# A nanobody against a HicB-like antitoxin

The target is a HicB-like antitoxin domain-containing protein from the Patescibacteria group, possibly a single domain of it. Its binding site spans strands, a helical face and neighboring loops.

Target sequence: MKTNTNYTFRIIIEPDEGGAFHGYVPALSGCHTFGPTIEETRKNLKDAISIYVSSLVADGECVPQDKSFESFETVTKKELEAVYA

Starting nanobody: EVQLVESGGGLVQPGRSLTLSCAASGFTVSYYYMGWYRQAPGKQRELVALIRGGSTEYADSVKGRFTISRDNAKNSIYLQMNSLRPEDTALYYCAKILALLGGKSDQLVDYWGQGTQVTVSS

The two are predicted to dock like this:
Amino acid sequence: MKTNTNYTFRIIIEPDEGGAFHGYVPALSGCHTFGPTIEETRKNLKDAISIYVSSLVADGECVPQDKSFESFETVTKKELEAVYA
Amino acid sequence: EVQLVESGGGLVQPGRSLTLSCAASGFTVSYYYMGWYRQAPGKQRELVALIRGGSTEYADSVKGRFTISRDNAKNSIYLQMNSLRPEDTALYYCAKILALLGGKSDQLVDYWGQGTQVTVSS
Repeated sequence: MKTNTNYTFRIIIEPDEGGAFHGYVPALSGCHTFGPTIEETRKNLKDAISIYVSSLVADGECVPQDKSFESFETVTKKELEAVYA
Repeated sequence: EVQLVESGGGLVQPGRSLTLSCAASGFTVSYYYMGWYRQAPGKQRELVALIRGGSTEYADSVKGRFTISRDNAKNSIYLQMNSLRPEDTALYYCAKILALLGGKSDQLVDYWGQGTQVTVSS
């Protein structure tokens, strides 16, 4: 299907038991995958996203958007020491 | 190469028990959701049970009678089937699950076994 719309989702991959990994998509309820490495888990999750979104489109439902904003902040040891010095 | 080999099926009388086994090779079962599915004649294949880590789920029709388990040392999963009924008659498949698809689809299965027949009959 050709459209001018791309669908972009934040994904989370985290360690799981036994050295495995768990991946999920916060904006797509119940969309989860697992794998032995981060790379395999991400690949499996992309496949899952594609099927999830295709099903929504085929049913005429709205595709959820990831409305989250993310940033990373670093607090250095030197900065922490300055606070309590 | 990924292989899933089911065993333990057979002909049994109603009310009896069977244990199905699924030996996996080519991957480590503990990294994935694994499942048992069944297909009765003329019906769609349906989920029976899922397992990952300490989490298990069961179809309502088998809850309380069937138990899924995993043995990581043997890289195998099992289905203990108690109080069998004629409606449990089906070809039972082991599955390696690639993904859960929650509210739109049930599961995305990566690999299927060949199946083992369970027949519950007088």

All structures and binding changes here are computed predictions, not measurements. Numbering is sequential along each chain, not by an antibody scheme. Residues belong to the binder unless marked as the target's.

## CDR1 and CDR3 across the strands and helix

Step 1 applies Tyr31Phe/Tyr32Leu/Leu101Gly to the starting design. In CDR1, Tyr31 rests on target Ala20 and Pro36, while Tyr32 covers target Phe34 through Pro36 and hydrogen-bonds to target Glu40. In CDR3, Leu101 meets target Ala48 and Ile51. These swaps are predicted to leave a far weaker binder and are dropped. No reliable pose emerges; losing a hydroxyl or the leucine's hydrophobic bulk could contribute.

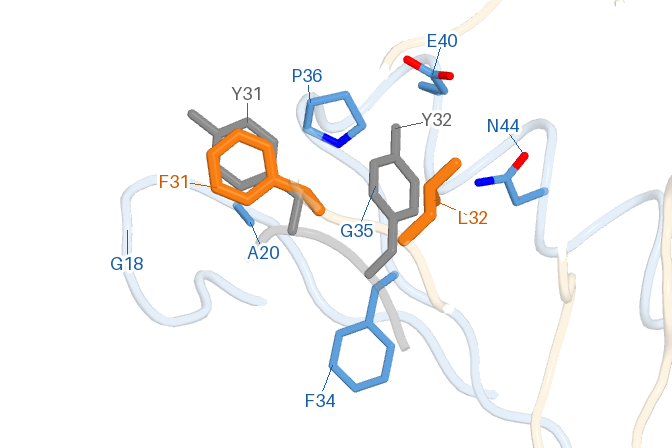
Tyr31Phe/Tyr32Leu near target Phe34, Pro36 and Glu40, with old side chains gray, new ones orange and target residues blue. Dashes in these pictures mark polar contacts in a single prediction; a bond that most other predictions lack is treated as absent in the text.

Step 2 tries Ala99His/Leu101Tyr/Lys104Trp in CDR3. Ala99 grazes target His32, Thr33 and Ala48, Leu101 lies on the target helix, and Lys104 touches target Tyr52 and Leu56 while pairing with target Glu61. The modelled binder ends up binding about as well as before, so the start stays. His99 hydrogen-bonds to target Thr33 and Asp47, and Tyr101 adds target Cys31 and Tyr52. Trp104 finds no steady partner and Tyr32 loses its hydrogen bond, so gains and losses may cancel.

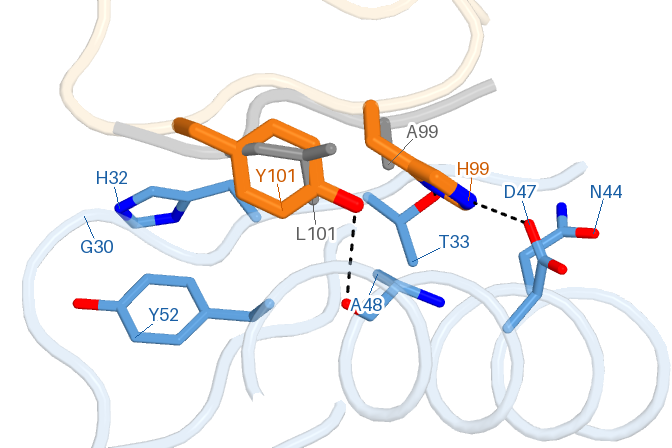
Leu101Tyr/Ala99His near target Thr33, Asp47, Ala48 and Tyr52.

Step 3 makes Leu98Pro/Leu100Gly/Gly102Asn in CDR3. The original backbones hydrogen-bond to target Thr33, His32 and Gly30, respectively. The variant likely ranks far below the running best in predicted binding and is dropped. It cannot be placed confidently. Proline lacks an amide hydrogen and moving a glycine alters flexibility, so backbone pairing may suffer.

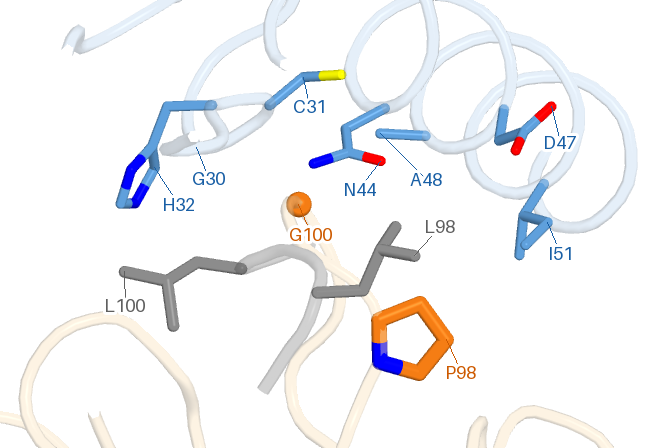
Leu100Gly/Leu98Pro near target His32, Asn44 and Asp47.

## Around target Phe34 and Pro36, and along the helix

Step 4 is Tyr31Asn, removing the ring that lies against target Ala20 and Pro36. The computed binding outlook is positive, and this becomes the running best. Asn31 keeps only target Pro36, Tyr32 gains packing against target Glu40, and Leu98 leaves target Asn44. These contacts do not clearly explain the gain.

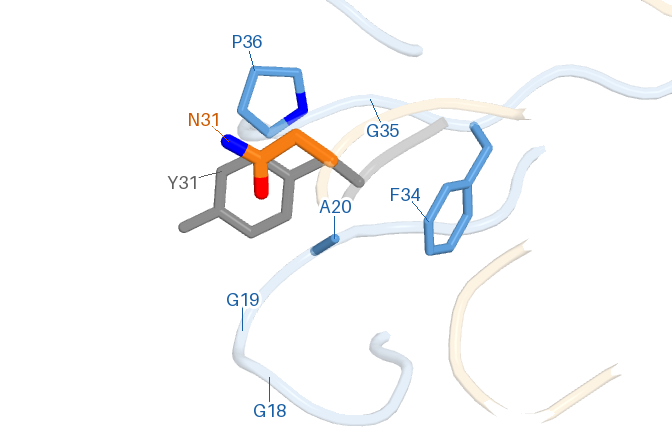
Tyr31Asn near target Ala20 and Pro36.

Step 5 combines Ser30Ile/Tyr33Asn/Gly53Thr. Tyr33 in CDR1 covers target His32, Thr33 and Phe34; Ser30 and CDR2's Gly53 only brush that phenylalanine, with Gly53 also near target Asp16. The predicted effect is much weaker binding, so the swaps are discarded. No dependable pose results. Losing the Tyr33 ring is a plausible cause, though not an isolated one.

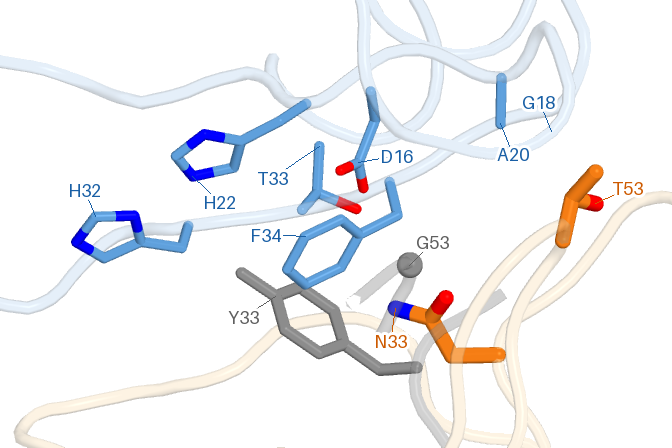
Tyr33Asn/Gly53Thr near target Asp16, His32, Thr33 and Phe34.

Step 6, Asn31Gly, removes a side chain touching target Pro36. The swap is expected to leave about as good a binder, and Asn31 stays. Gly31 merely skims the patch, suggesting that this side chain contributes little.

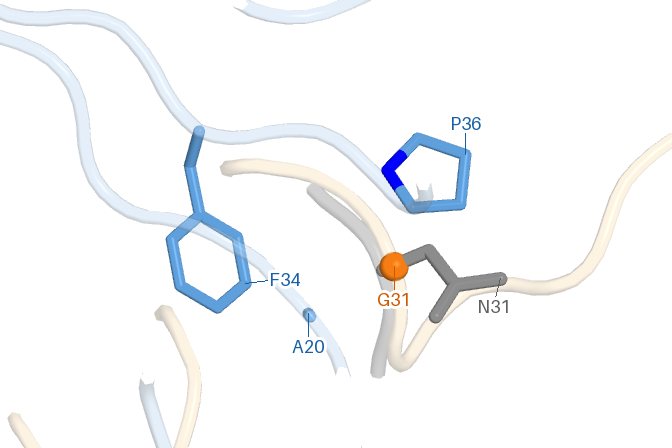
Asn31Gly near target Ala20, Phe34 and Pro36.

Step 7 introduces Arg52His/Leu98Lys/Ser105Arg. Arg52 in CDR2 pairs with target Asp16 and leans on target Phe34. In CDR3, the Leu98 backbone bonds to target Thr33, and Ser105 grazes target Ile51 and Ser55. The binder ends up with better predicted binding, and all three swaps carry forward.

Lys98 keeps the backbone bond, touches target Asn44 and forms a salt bridge with target Asp47. Arg105 lies along target Tyr52, Ser55 and Leu56, taking over from Lys104, and pairs with target Glu61. His52 gives up the old salt bridge. Long cationic side chains plausibly suit this partly acidic face, but no single swap can be credited.

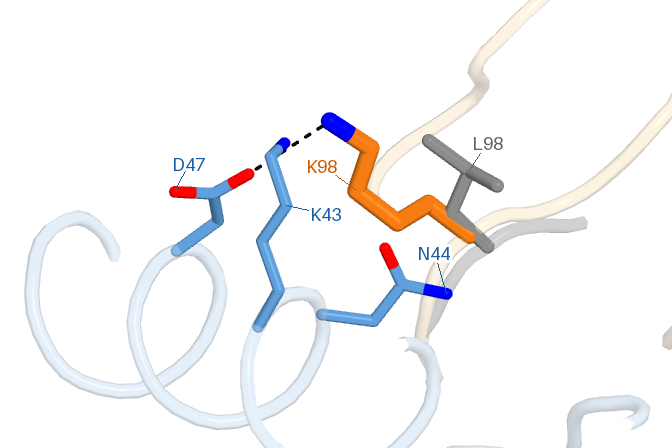
Leu98Lys near target Lys43, Asn44 and Asp47.

Step 8, Asn31Tyr, restores tyrosine where asparagine touches target Pro36. In predicted binding it ranks alongside the running best, which is retained. Tyr31 adds target Ala20 and a backbone hydrogen bond with target Gly35, to no evident benefit. Compared with step 4, this suggests the position's preference depends on context.

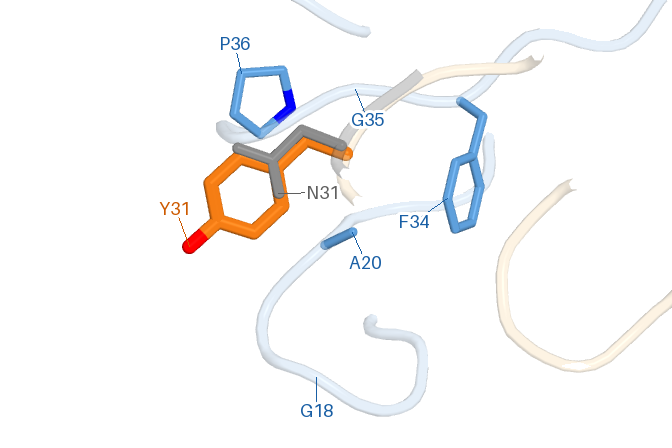
Asn31Tyr near target Ala20, Gly35 and Pro36.

## CDR3 at the strand edge and helix

Step 9 tests Asn31Tyr/Leu100Pro/Arg105Ser. Asn31 touches target Pro36, Leu100 pairs backbones with target His32, and Arg105 spans the target's helix and Glu61. The predicted binding outlook is negative, and the set is dropped. Tyr31 keeps its proline contact, but Pro100 loses the backbone bond and Ser105 disengages. Gly102's bond to target Gly30 and Lys104's salt bridge also vanish. Since Asn31Tyr alone is neutral, the CDR3 swaps are the likelier cause.

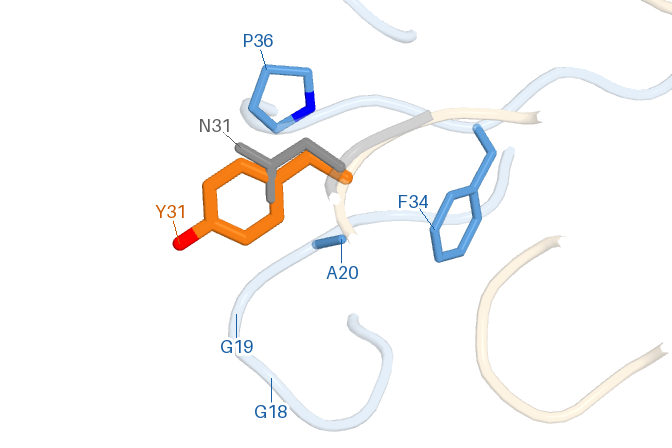
Asn31Tyr near target Ala20, Phe34 and Pro36.

Step 10 makes Tyr33Met/Lys98Asn/Leu100Tyr. Tyr33 covers target His32 through Phe34, Lys98 pairs with target Asp47, and Leu100 holds target His32. The expected effect is far weaker binding, and nothing is kept. With no trustworthy pose, the missing ring at 33 and charge at 98 are only suspects.

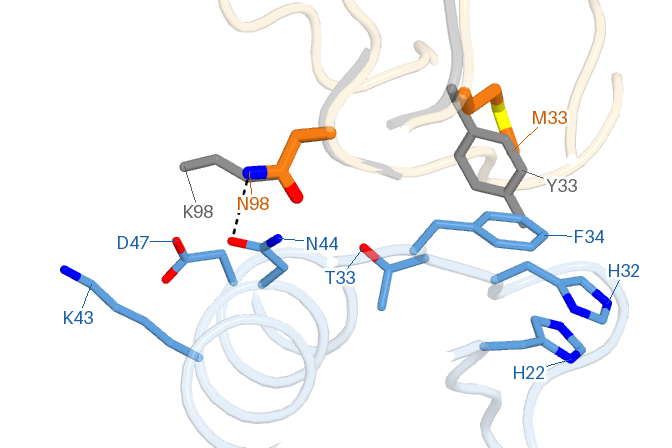
Lys98Asn/Tyr33Met near target Thr33, Phe34, Asn44 and Asp47.

Step 11 is Gly102Glu, at a glycine whose backbone bonds to target Gly30. The swap is predicted to leave a much weaker binder, so glycine stays. Glu102 keeps the bond and presses against that residue, while Arg105 loses target Tyr52 and Ser55 and Lys104 moves onto the helix. The loop may need glycine's flexibility, or tolerate negative charge poorly.

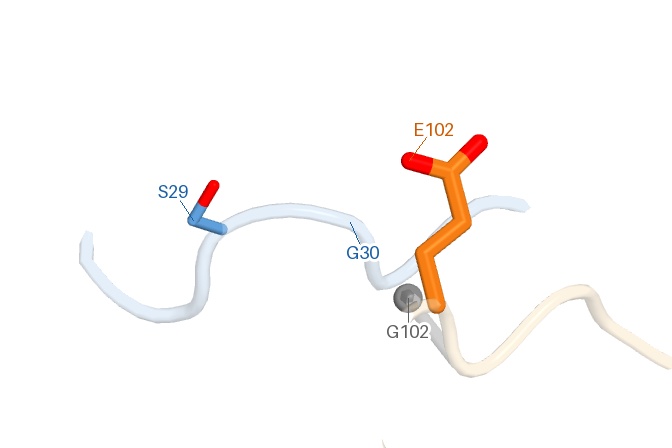
Gly102Glu near target Ser29 and Gly30.

Step 12 tries Asn31Ser/Leu100Trp/Leu101Ile, at residues touching the target's Pro36, His32, and Ala48 and Ile51 pair, respectively. The modelled binder ends up binding far worse and is set aside. Its placement is uncertain. Added bulk and branching near the backbone might disturb CDR3, but the swaps cannot be separated.

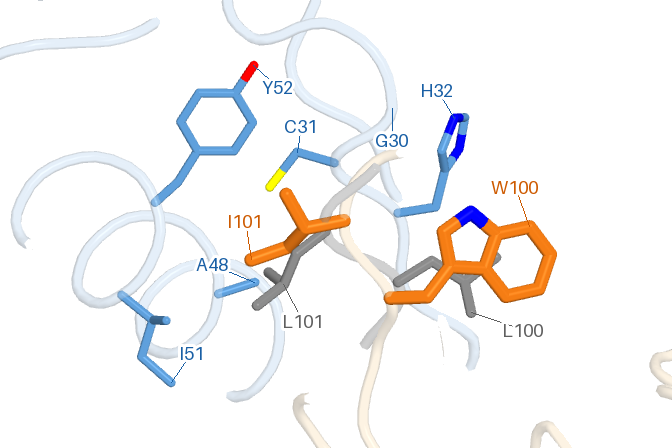
Leu101Ile/Leu100Trp near target His32, Ala48 and Ile51.

Step 13, Leu101Asn, puts an amide where leucine meets target Ala48 and Ile51. It likely ranks below the running best in computed binding and is dropped. Asn101 makes only glancing contacts, Lys104 loses its salt bridge, and Arg105 loses some helix packing. A polar group probably suits this hydrophobic patch poorly.

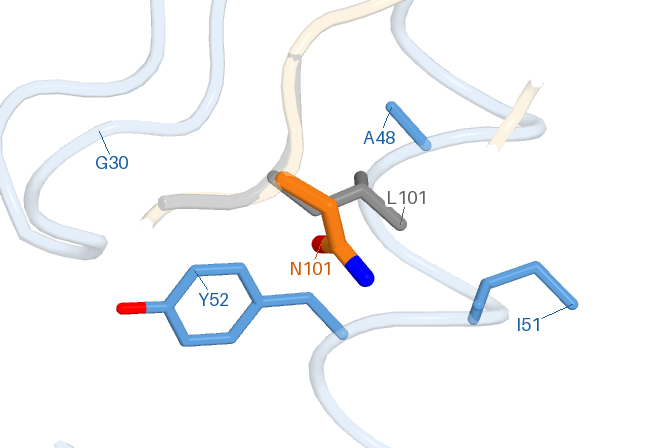
Leu101Asn near target Ala48, Ile51 and Tyr52.

Step 14, Leu101Phe, offers the same two target residues a ring. The modelled binding outlook is strongly negative, and leucine stays. Phe101 keeps both contacts and adds target Cys31, Tyr52 and a backbone bond with target Gly30, so contacts do not explain the loss. Size alone is a doubtful reason, because tyrosine here is part of the neutral step 2.

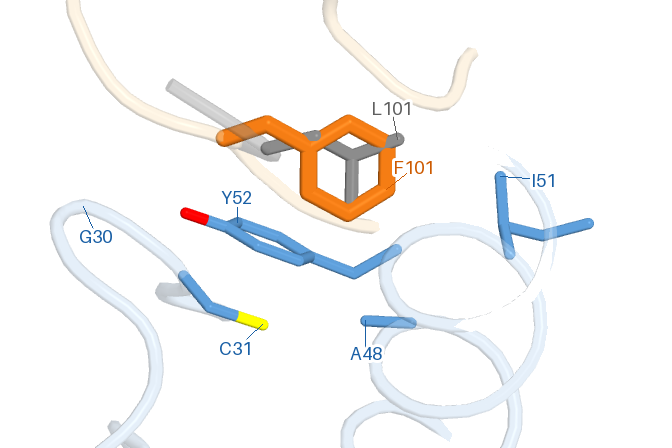
Leu101Phe near target Cys31, Ala48, Ile51 and Tyr52.

## CDR1 and CDR2 between target Glu17 and Pro36

Step 15 combines Ser30Phe/Asn31Tyr/Gly54Ser. Ser30 brushes target Phe34, Asn31 touches target Pro36, and Gly54 in CDR2 has no steady partner. The predicted effect is stronger binding, and all three swaps are kept. Phe30 lies against target Glu17 and Gly18, Ser54 hydrogen-bonds to that glutamate through backbone and side chain, and Tyr31 repeats its step 8 contacts. As Asn31Tyr alone is neutral, the new hold on target Glu17 is the likelier source.

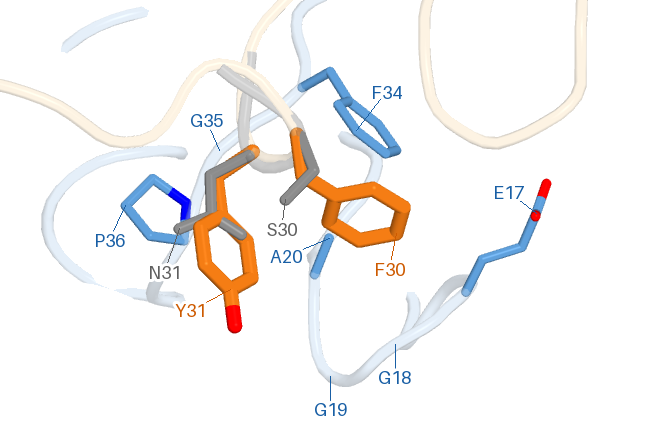
Asn31Tyr/Ser30Phe near target Glu17, Gly18, Ala20 and Pro36.

Step 16 makes Tyr31Ser/Tyr33Phe/Leu100Trp. Tyr31 engages target Ala20, Gly35 and Pro36, Tyr33 covers target His32 through Phe34, and Leu100 holds target His32. The swaps are expected to leave a far weaker binder and are dropped. Phe33 preserves the packing, and Ser31 and Trp100 keep their backbone bonds but lose packing on target Ala20 and His32, respectively. Ser54 also loses both bonds to target Glu17. These losses may add up.

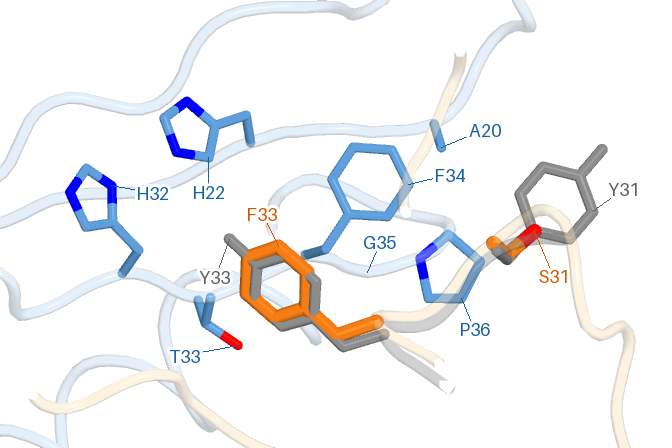
Tyr31Ser/Tyr33Phe near target Ala20, His32, Phe34 and Pro36.

## The whole interface

The overall best comes from step 15 and carries Ser30Phe/Arg52His/Gly54Ser/Leu98Lys/Ser105Arg, with position 31 back at tyrosine. Its predicted binding is far better than the start's, and its modelled interface is moderately confident.

Final nanobody: EVQLVESGGGLVQPGRSLTLSCAASGFTVFYYYMGWYRQAPGKQRELVALIHGSSTEYADSVKGRFTISRDNAKNSIYLQMNSLRPEDTALYYCAKIKALLGGKRDQLVDYWGQGTQVTVSS

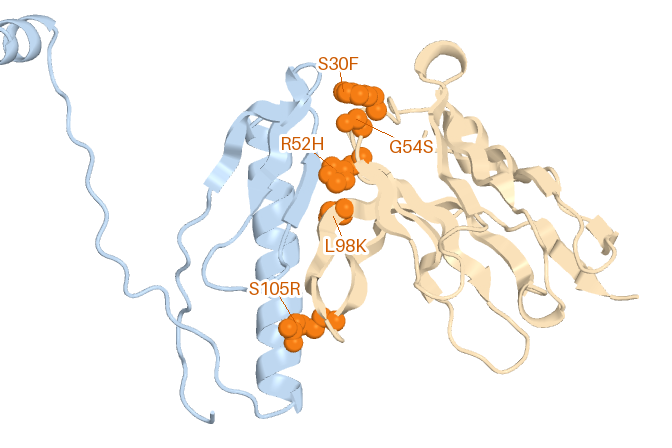
The final complex, with the target pale blue, the binder pale orange and side chains that differ from the start as orange spheres.

The predictions favor a CDR3 whose backbone at 98, 100 and 102 bonds to target Thr33, His32 and Gly30. Single swaps support Gly102, and Leu101 against target Ala48 and Ile51. Grouped swaps point to Leu100 and to long cationic side chains: Lys98 for target Asp47, and Arg105 along target Tyr52 and Ser55. Lys104 complements them by pairing with target Asp59 and Glu61.

Elsewhere, the favored design places Tyr33 over the target strand, Tyr32 at target Glu40, and aromatic Phe30 and hydrogen-bonding Ser54 at target Glu17, though none is tested alone. Position 31 is comparatively tolerant. The predictions disfavor glutamate at 102, asparagine or phenylalanine at 101, and every tested combination that replaces Tyr33 or Leu100.